Client: My target is the UPF0102 protein A3A66_01450, from the unclassified Microgenomates group: MKFVSSQQLPPKKLGDQGEVAARRLLENKGYRFLTGNFRTKFGEIDLIFQDREELVFVEVKARTKSEQGLPEEAVNRYKLATIERVAEFFMREHPQLPQLGRIDVVAIEEDTGQVRHLVNVTG

My starting design is a 91-residue minibinder: MASDLLDDEELLRLLKKVFGRNYRFIKRFLRRVSREVDRGKASVETLREKKDQVKRMIRKAMKENPEVKDEAKKLLKNIDKIFDEWIEEVQ

In silico complex, binder last:
């Protein structure tokens, strides 16, 4: 993150603050914000953007020191399946939007507050 | 059934090679289209639009990663064949 690299988010309040930081990061990359906290009976997606002809479904997560060194694309496969299911529902409800998508992660390092964008974590 | 055209190991291999981790969204998109064909809800016009959409994504992937150019060209041919057969079914 090139404009707020020195700012650290409080560990216990990363939910809303992390989503604000993630949204700003992605909007600065030119993604168009569509909605946040999209909830269904099957699960929730934190943020949804449009990047040209793709929808971008974003999971915002805090990383702790115990998670340092794990592959950043190693999002829990049950969580990925949930996001994919909710994403499919979202696309069907919005046929005017792109019908192709990807899952990205925005990771917030708890000890530094660093915000990182991990593109295309589905495998 | 229209979905039978998607049960092709070469198609799956090409999707994975060209789209990497995103292949599942493309696969789901194609399965959704096949269900529309089977339910009699697809038109020639919508099938042409969806074919063009998938092809634009393949061309984008090829431009972004020239190493998959040969696989992307094969995938384009496979997508043409699949959609042309679906279009023929709804006419």
């Amino acid at each position: 993150m090139k404009f707020v690299s020195s700012q650290q988010l409080p560990p216990k309040k990363l939910g809303d603050q992390g989503e604000v930081a993630a949204r700003r990061l992605l909007e600065n990359k030119g993604y168009r914000f569509l909605t946040g906290n999209f909830r269904t009976k099957f699960g929730e997606i934190d943020l949804i953007f449009q990047d040209r002809e793709e929808l971008v479904f974003v999971e915002v997560k805090a990383r702790t020191k115990s998670e340092q060194g794990l592959p950043e694309e190693a999002v829990n496969r049950y969580k990925l399946a949930t996001i994919e299911r909710v994403a499919e529902f979202f696309m069907r409800e919005h046929p005017q939007l792109p019908q192709l998508g990807r899952i990205d992660v925005v990771a917030i390092e708890e000890d530094t507050g660093q915000v990182r964008h991990l593109v295309n974590v589905t495998g | 059934m229209a979905s039978d055209l998607l049960d092709d190991e070469e198609l799956l291999r090409l999707l994975k090679k060209v789209f990497g981790r995103n292949y599942r969204f493309i696969k789901r998109f194609l399965r959704r289209v096949s269900r529309e064909v089977d339910r009699g809800k697809a038109s020639v016009e919508t099938l042409r639009e969806k074919k063009d959409q998938v092809k634009r994504m393949i061309r984008k992937a090829m431009k972004e990663n020239p190493e998959v150019k040969d696989e992307a060209k094969k995938l384009l041919k496979n997508i043409d064949k699949i959609f042309d057969e679906w279009i023929e079914e709804v006419q």

How does it sit?

Consultant: All structures and binding outcomes here are computed predictions, not measurements. The binder's third helix sets Phe25 into a largely hydrophobic pocket around target Phe57, Ala87, Met91 and Ile103, and lays Phe29 against target Gln99 and Leu100. Its fourth helix faces the target's acidic Glu53 and Glu54, while a loop carrying Arg21 reaches target Thr122.

Client: True or false: changing binder Arg21 to Val and Arg32 to Leu would cost some binding.

Consultant: False; predicted binding rises greatly, and both carry forward. Val21 gives up a backbone hydrogen bond to target Thr122 but gains a nonpolar contact with target Leu80. Leu32 rests against target Gln99 and no longer meets target Arg92, perhaps easing charge repulsion. Neither substitution can take sole credit.

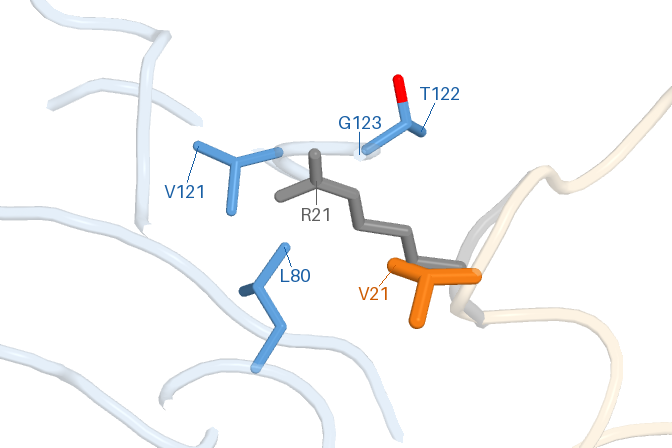
Arg21 to Val near target Leu80 and Thr122, with the old binder overlaid on the new pose, old side chain gray, new orange and target residues blue. Each close-up shows one of several predicted models, with close polar atoms joined by dashes; the discussion ignores those that don't recur across predictions.

Client: Should I prioritize Phe25 to Val?

Consultant: No; predicted binding falls far below the best design so far, our comparison at every step. No reliable bound arrangement emerges. Valine is probably too small to fill the pocket the ring occupies.

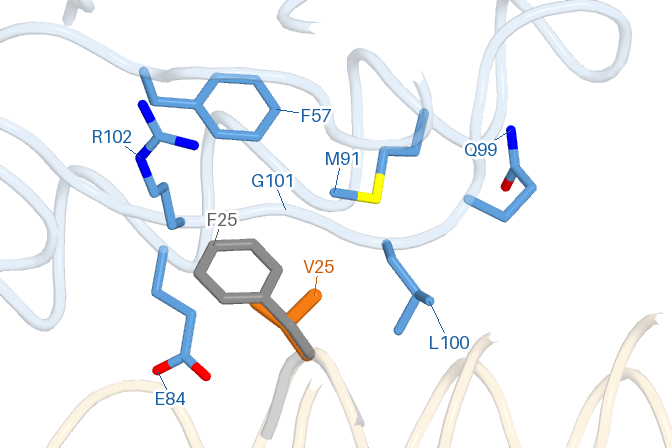
Phe25 to Val, overlaid on the earlier pose, near target Phe57 and Met91.

Client: I wonder whether Phe25 to Tyr makes a weaker binder.

Consultant: Yes, it is predicted to be weaker. The ring keeps most pocket contacts but loses target Glu84, and binder Asn22 loses its hydrogen bond to the target's Val121 backbone. The added hydroxyl may fit poorly in these nonpolar surroundings.

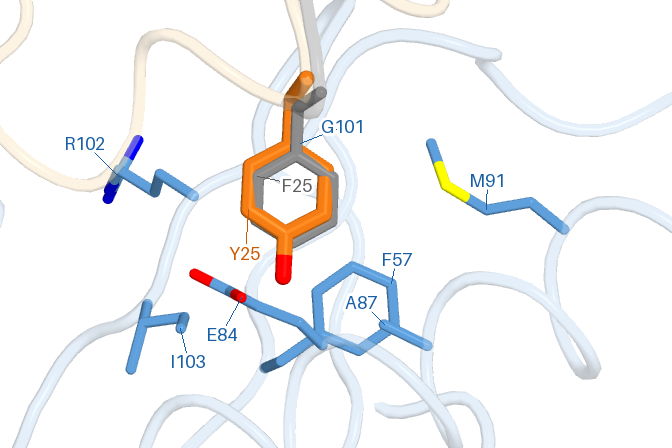
Phe25 to Tyr among target Phe57, Ala87, Met91 and Ile103.

Client: True or false: Phe25 to Leu, Arg28 to Ser, Phe29 to Thr and Lys60 to Tyr would cost binding.

Consultant: True; the predicted loss is large, with no dependable placement on the target. Both contacting rings disappear, along with Arg28's hydrogen bond to target Gln99 and Lys60's salt bridge to target Glu54. Any of these could contribute.

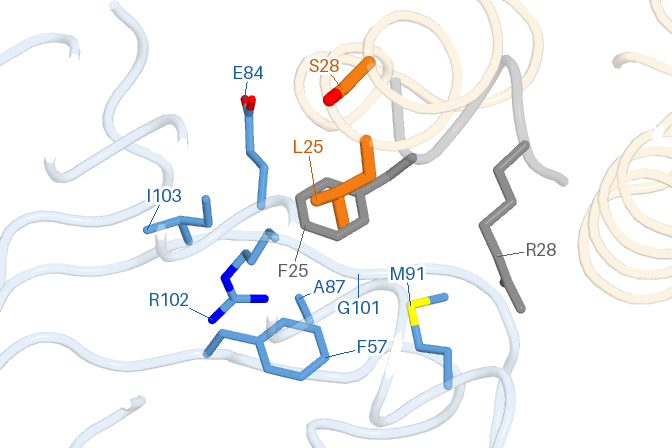
Phe25 to Leu and Arg28 to Ser, with target Phe57, Glu84 and Met91.

Client: Should I prioritize Arg24 to His, Phe29 to Leu, Asp52 to Lys and Gln53 to Ala?

Consultant: No; modelled binding falls sharply. On the third helix, His24 loses the salt bridge to target Glu84 and Leu29 loses target Gln99. On the fourth, Ala53 no longer reaches target Leu100, while position 52 has no lasting contact either way. These losses probably add up.

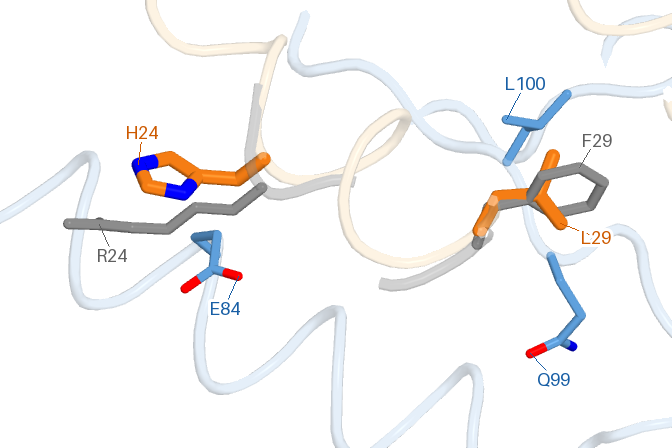
Phe29 to Leu and Arg24 to His, with target Glu84, Gln99 and Leu100.

Client: Might Phe25 to His with Arg28 to Tyr make a weaker binder?

Consultant: Yes, far weaker in the prediction, and its position becomes uncertain. Histidine puts a smaller, polar ring at the pocket position, while tyrosine replaces an arginine touching target Glu88 and Gln99. Their effects cannot be separated.

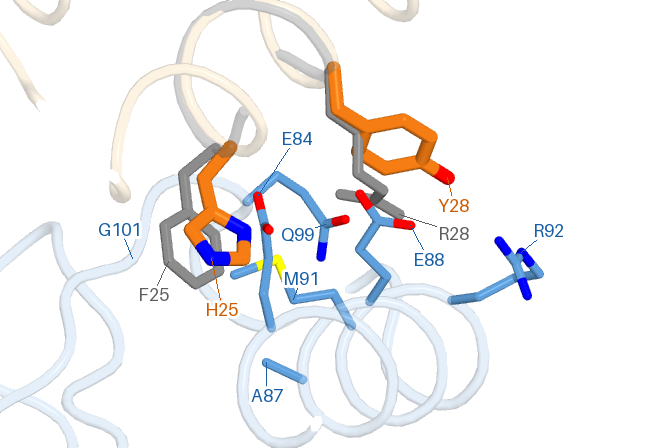
Phe25 to His and Arg28 to Tyr, overlaid on the earlier pose, near target Glu88, Met91 and Gln99.

Client: True or false: Arg24 to Gln, Arg28 to Leu, Phe29 to Tyr and Glu64 to Gln would cost binding.

Consultant: True, predicted binding is reduced. Tyr29 keeps its neighbours, and Gln64 preserves a hydrogen bond to target Asn120. Replacing the arginines removes the salt bridge to target Glu84 and the hydrogen bond to target Gln99, which may explain the decline.

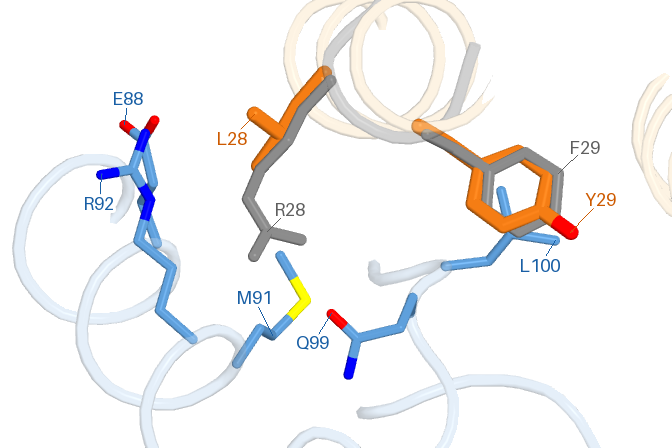
Arg28 to Leu and Phe29 to Tyr, with target Glu88, Gln99 and Leu100.

Client: Should I prioritize Phe29 to Leu alone?

Consultant: No; expected binding falls. Leucine touches target Leu100 but misses target Gln99, suggesting that the broad ring spans them better. Binder Asn22 also loses hydrogen bonds. The earlier combination containing Leu29 fares worse still, so its other substitutions probably add harm.

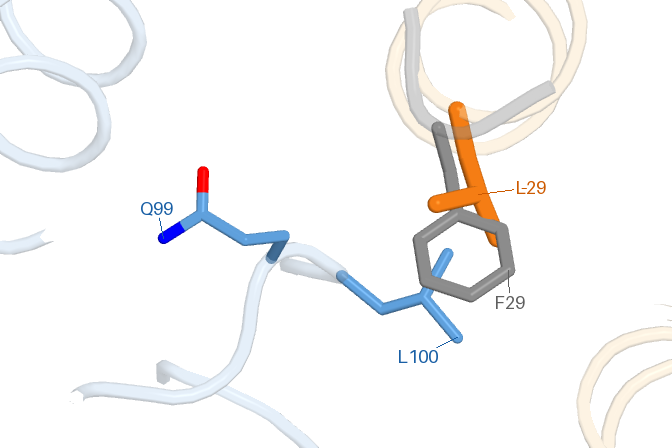
Phe29 to Leu beside target Gln99 and Leu100.

Client: Could you tell me whether Lys60 to Arg with Glu64 to Gln weakens the binder?

Consultant: It is predicted to be stronger, in fact, and both are kept. On the fourth helix, Arg60 maintains the salt bridge to target Glu54. Gln64 still bonds to target Asn120 and adds a hydrogen bond to the target's Val119 backbone, plausibly because its amide can donate one where glutamate cannot. The gain belongs to the pair.

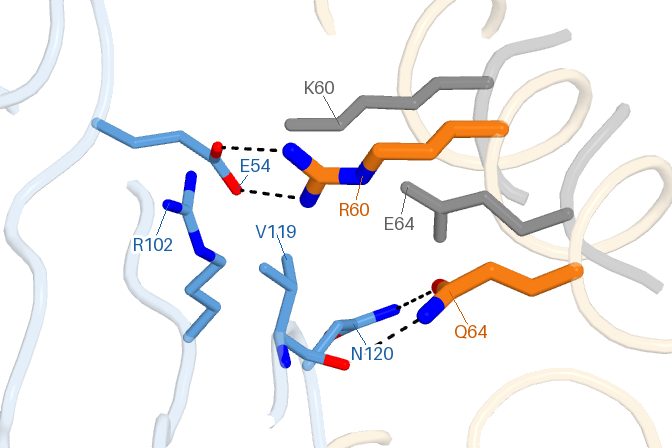
Lys60 to Arg and Glu64 to Gln, with target Glu54, Val119 and Asn120.

Client: True or false: Phe29 to Ala with Met57 to Gln would cost binding.

Consultant: True, modelled binding drops. Ala29 no longer reaches target Gln99. On the fourth helix, Gln57 trades contact with target Leu100 for a hydrogen bond to target Glu54. Given the Leu29 result, the missing ring is the likelier cause.

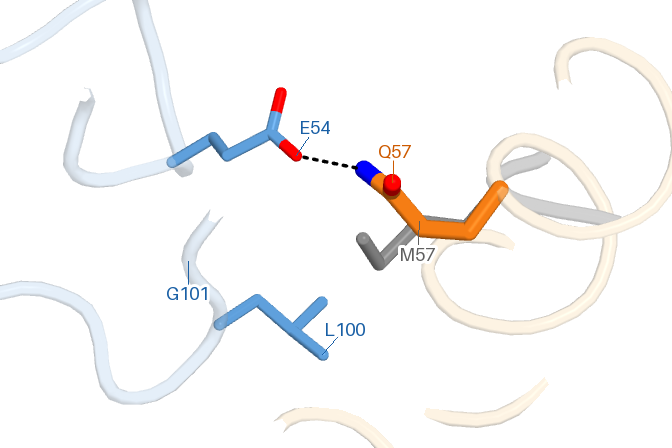
Met57 to Gln near target Glu54 and Leu100.

Client: Should I prioritize Phe19 to Tyr with Met57 to Glu?

Consultant: No; predicted binding falls steeply. Either ring at loop position 19 only grazes the target. Glu57 retains contact with target Leu100 but brings negative charge beside target Glu53 and Glu54, so repulsion is plausible. Binder Val21, Asn22 and Gln64 also lose hydrogen bonds to the target's backbone.

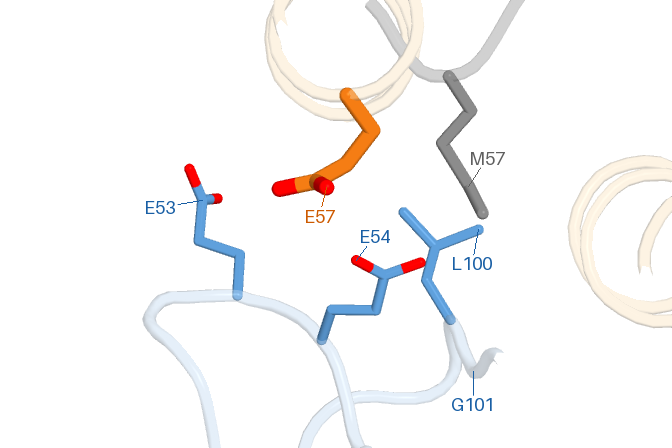
Met57 to Glu near target Glu53, Glu54 and Leu100.

Client: I wonder whether Asn22 to Tyr, Arg31 to Gln, Met57 to Ser and Arg60 to His make a weaker binder.

Consultant: Yes, much weaker as modelled. Tyr22 leans on target Arg102, giving up hydrogen bonds to target Asn120 and Val121. His60 loses the salt bridge to target Glu54, although Ser57 bonds to that residue while leaving target Leu100. Position 31 makes no persistent contact. The disrupted polar network probably matters.

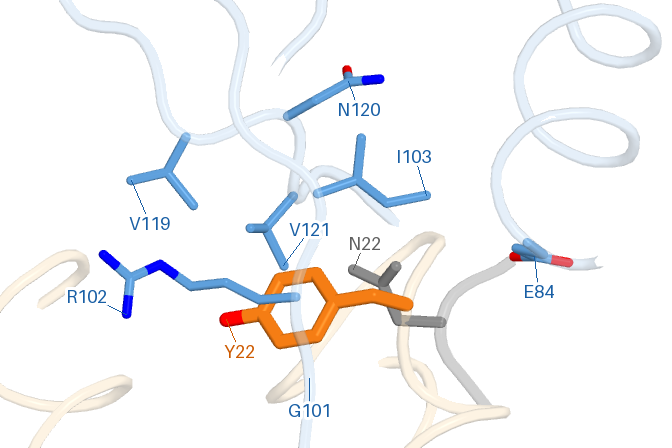
Asn22 to Tyr near target Arg102, Asn120 and Val121.

Client: True or false: Arg39 to Glu, Glu49 to Arg, Asp52 to Lys and Met57 to Gln would cost binding.

Consultant: False; it gains predicted binding and becomes the best design so far. Gln57 hydrogen-bonds to target Glu54 while keeping contact with target Leu100, and Arg49 brushes target Glu53. Positions 39 and 52 lack steady contacts. A more positive fourth helix may suit this acidic patch, though no substitution is isolated.

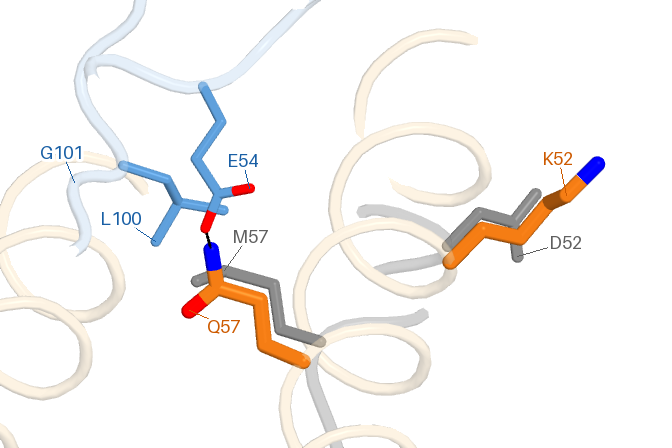
Met57 to Gln and Asp52 to Lys, with target Glu54 and Leu100.

Client: Should I prioritize Phe25 to Gln with Gln57 to Asp?

Consultant: No; computed binding falls heavily, leaving no trustworthy pose. Glutamine is presumably a poor filler for the hydrophobic pocket, and aspartate would put an acid near target Glu54.

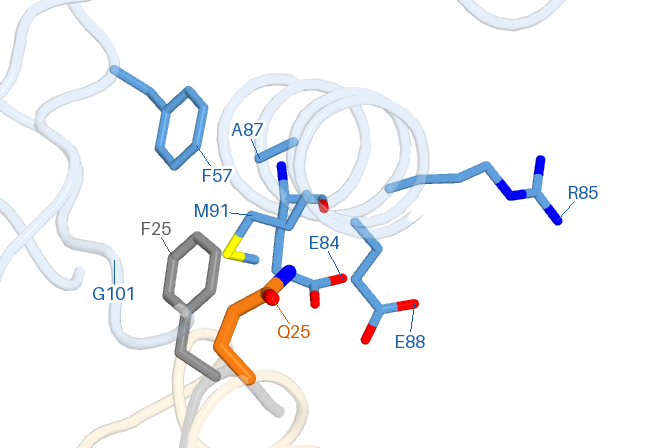
Phe25 to Gln, overlaid on the earlier pose, near target Phe57, Ala87 and Met91.

Client: Might Phe29 to Ile make a weaker binder?

Consultant: Yes, it is predicted to be far weaker. Isoleucine keeps target Gln99 but loses target Leu100. Hydrophobicity alone seems insufficient here, since a branched side chain lacks the ring's reach and flat face.

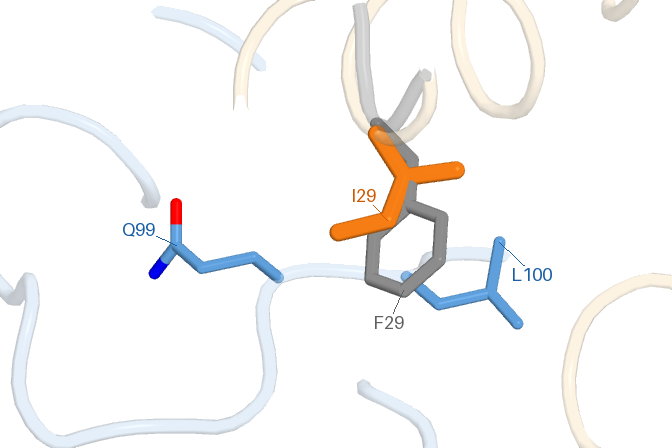
Phe29 to Ile beside target Gln99 and Leu100.

Client: True or false: Arg24 to Val would cost binding.

Consultant: True, some predicted binding is lost. Both side chains touch target Glu84, so the local contacts do not explain it. Removing positive charge near that acid may matter, as may binder Gln57 losing target Leu100.

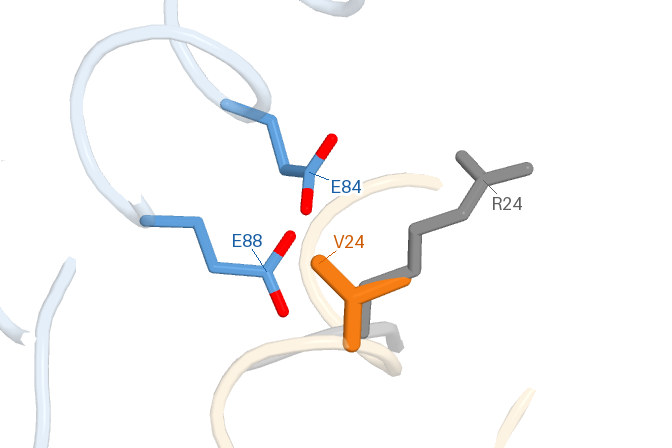
Arg24 to Val near target Glu84 and Glu88.

Client: Should I prioritize Val21 to Ile, Arg28 to Phe, Phe29 to Leu and Arg60 to Lys?

Consultant: No; expected binding drops sharply, and the binder cannot be placed reliably. Leu29 is already unfavourable alone, and Phe28 cannot reproduce arginine's hydrogen bond to target Gln99. The conservative substitutions may contribute too.

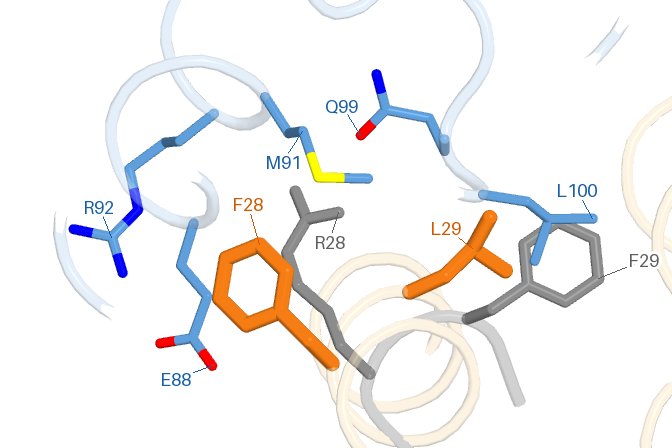
Arg28 to Phe and Phe29 to Leu, with target Glu88, Gln99 and Leu100.

Client: Could you tell me whether Phe19 to Glu weakens the binder?

Consultant: It is stronger in the prediction, and is carried forward. Phe19 only skims target Thr122, and Glu19 has no stable contact, so the benefit looks indirect. Binder Gly20 and Asn22 gain hydrogen bonds to target Asn120 and Glu84 respectively, and binder Arg24 forms a salt bridge with target Glu88. These may outweigh the loop's lost contacts with target Leu80 and Val121.

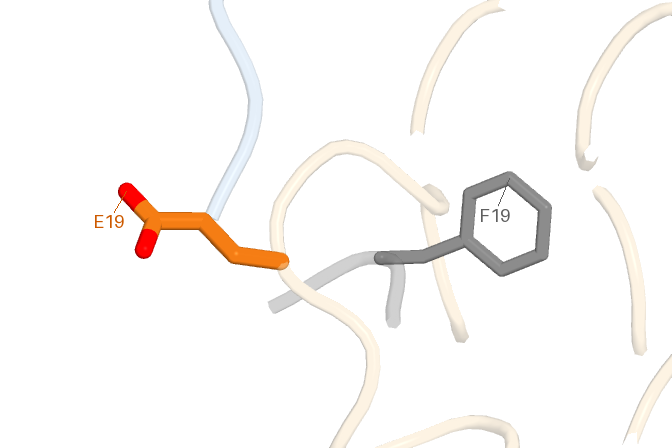
Phe19 to Glu, with the old binder overlaid on the new pose.

Client: True or false: Val21 to Leu with Gln64 to Trp would cost binding.

Consultant: True, predicted binding declines. Position 21 remains in glancing contact with target Thr122. Trp64 finds no steady partner, and the hydrogen bonds to target Val119 and Asn120 disappear, which is the likelier cause.

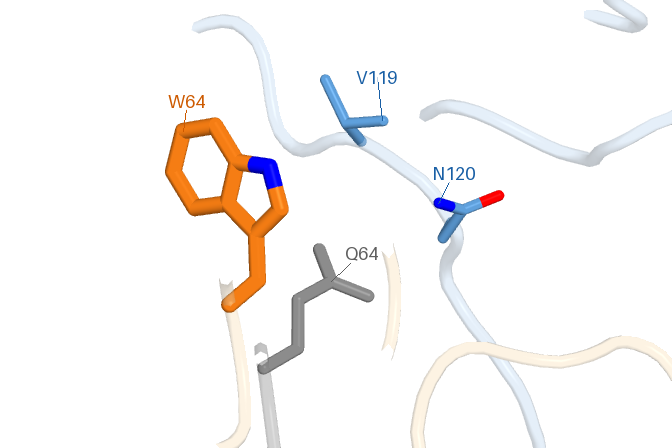
Gln64 to Trp near target Val119 and Asn120.

Client: Which design is best overall?

Consultant: The one completed by Phe19 to Glu, which also carries Val21, Leu32, Glu39, Arg49, Lys52, Gln57, Arg60 and Gln64. Its interface is confidently modelled, and its predicted binding is far better than the start's. Its sequence is: MASDLLDDEELLRLLKKVEGVNYRFIKRFLRLVSREVDEGKASVETLRRKKKQVKRQIRRAMKQNPEVKDEAKKLLKNIDKIFDEWIEEVQ

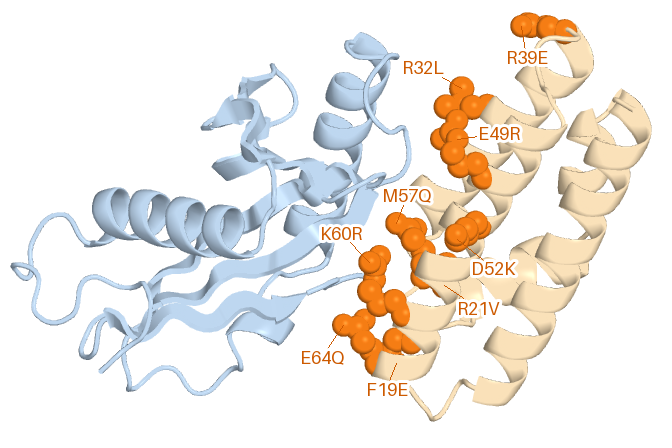
The final complex, with the target pale blue, the binder pale orange and side chains differing from the start as orange spheres.

Client: What does this target want from a binder?

Consultant: The predictions favor phenylalanine at binder position 25, filling the pocket around target Phe57, Met91 and Ile103, and at position 29, spanning target Gln99 and Leu100. Every variant replacing either fares worse, even with tyrosine.

Around those rings, they favor complementary charges and hydrogen bonds. Binder Arg24 and Arg28 face the target helix bearing Glu84 and Glu88, while binder Arg49 and Arg60 pair with target Glu53 and Glu54. Neutral amides suit binder position 57, beside target Glu54, and position 64, beside target Val119 and Asn120. The binder's loop does well with Glu19, Val21 and Asn22, and its third helix with Leu32, though several of these preferences rest on combined substitutions.

They argue against an acid at binder position 57, against removing the interface arginines just named, and against bulky rings in place of the hydrogen-bonding side chains at binder positions 22, 28 and 64.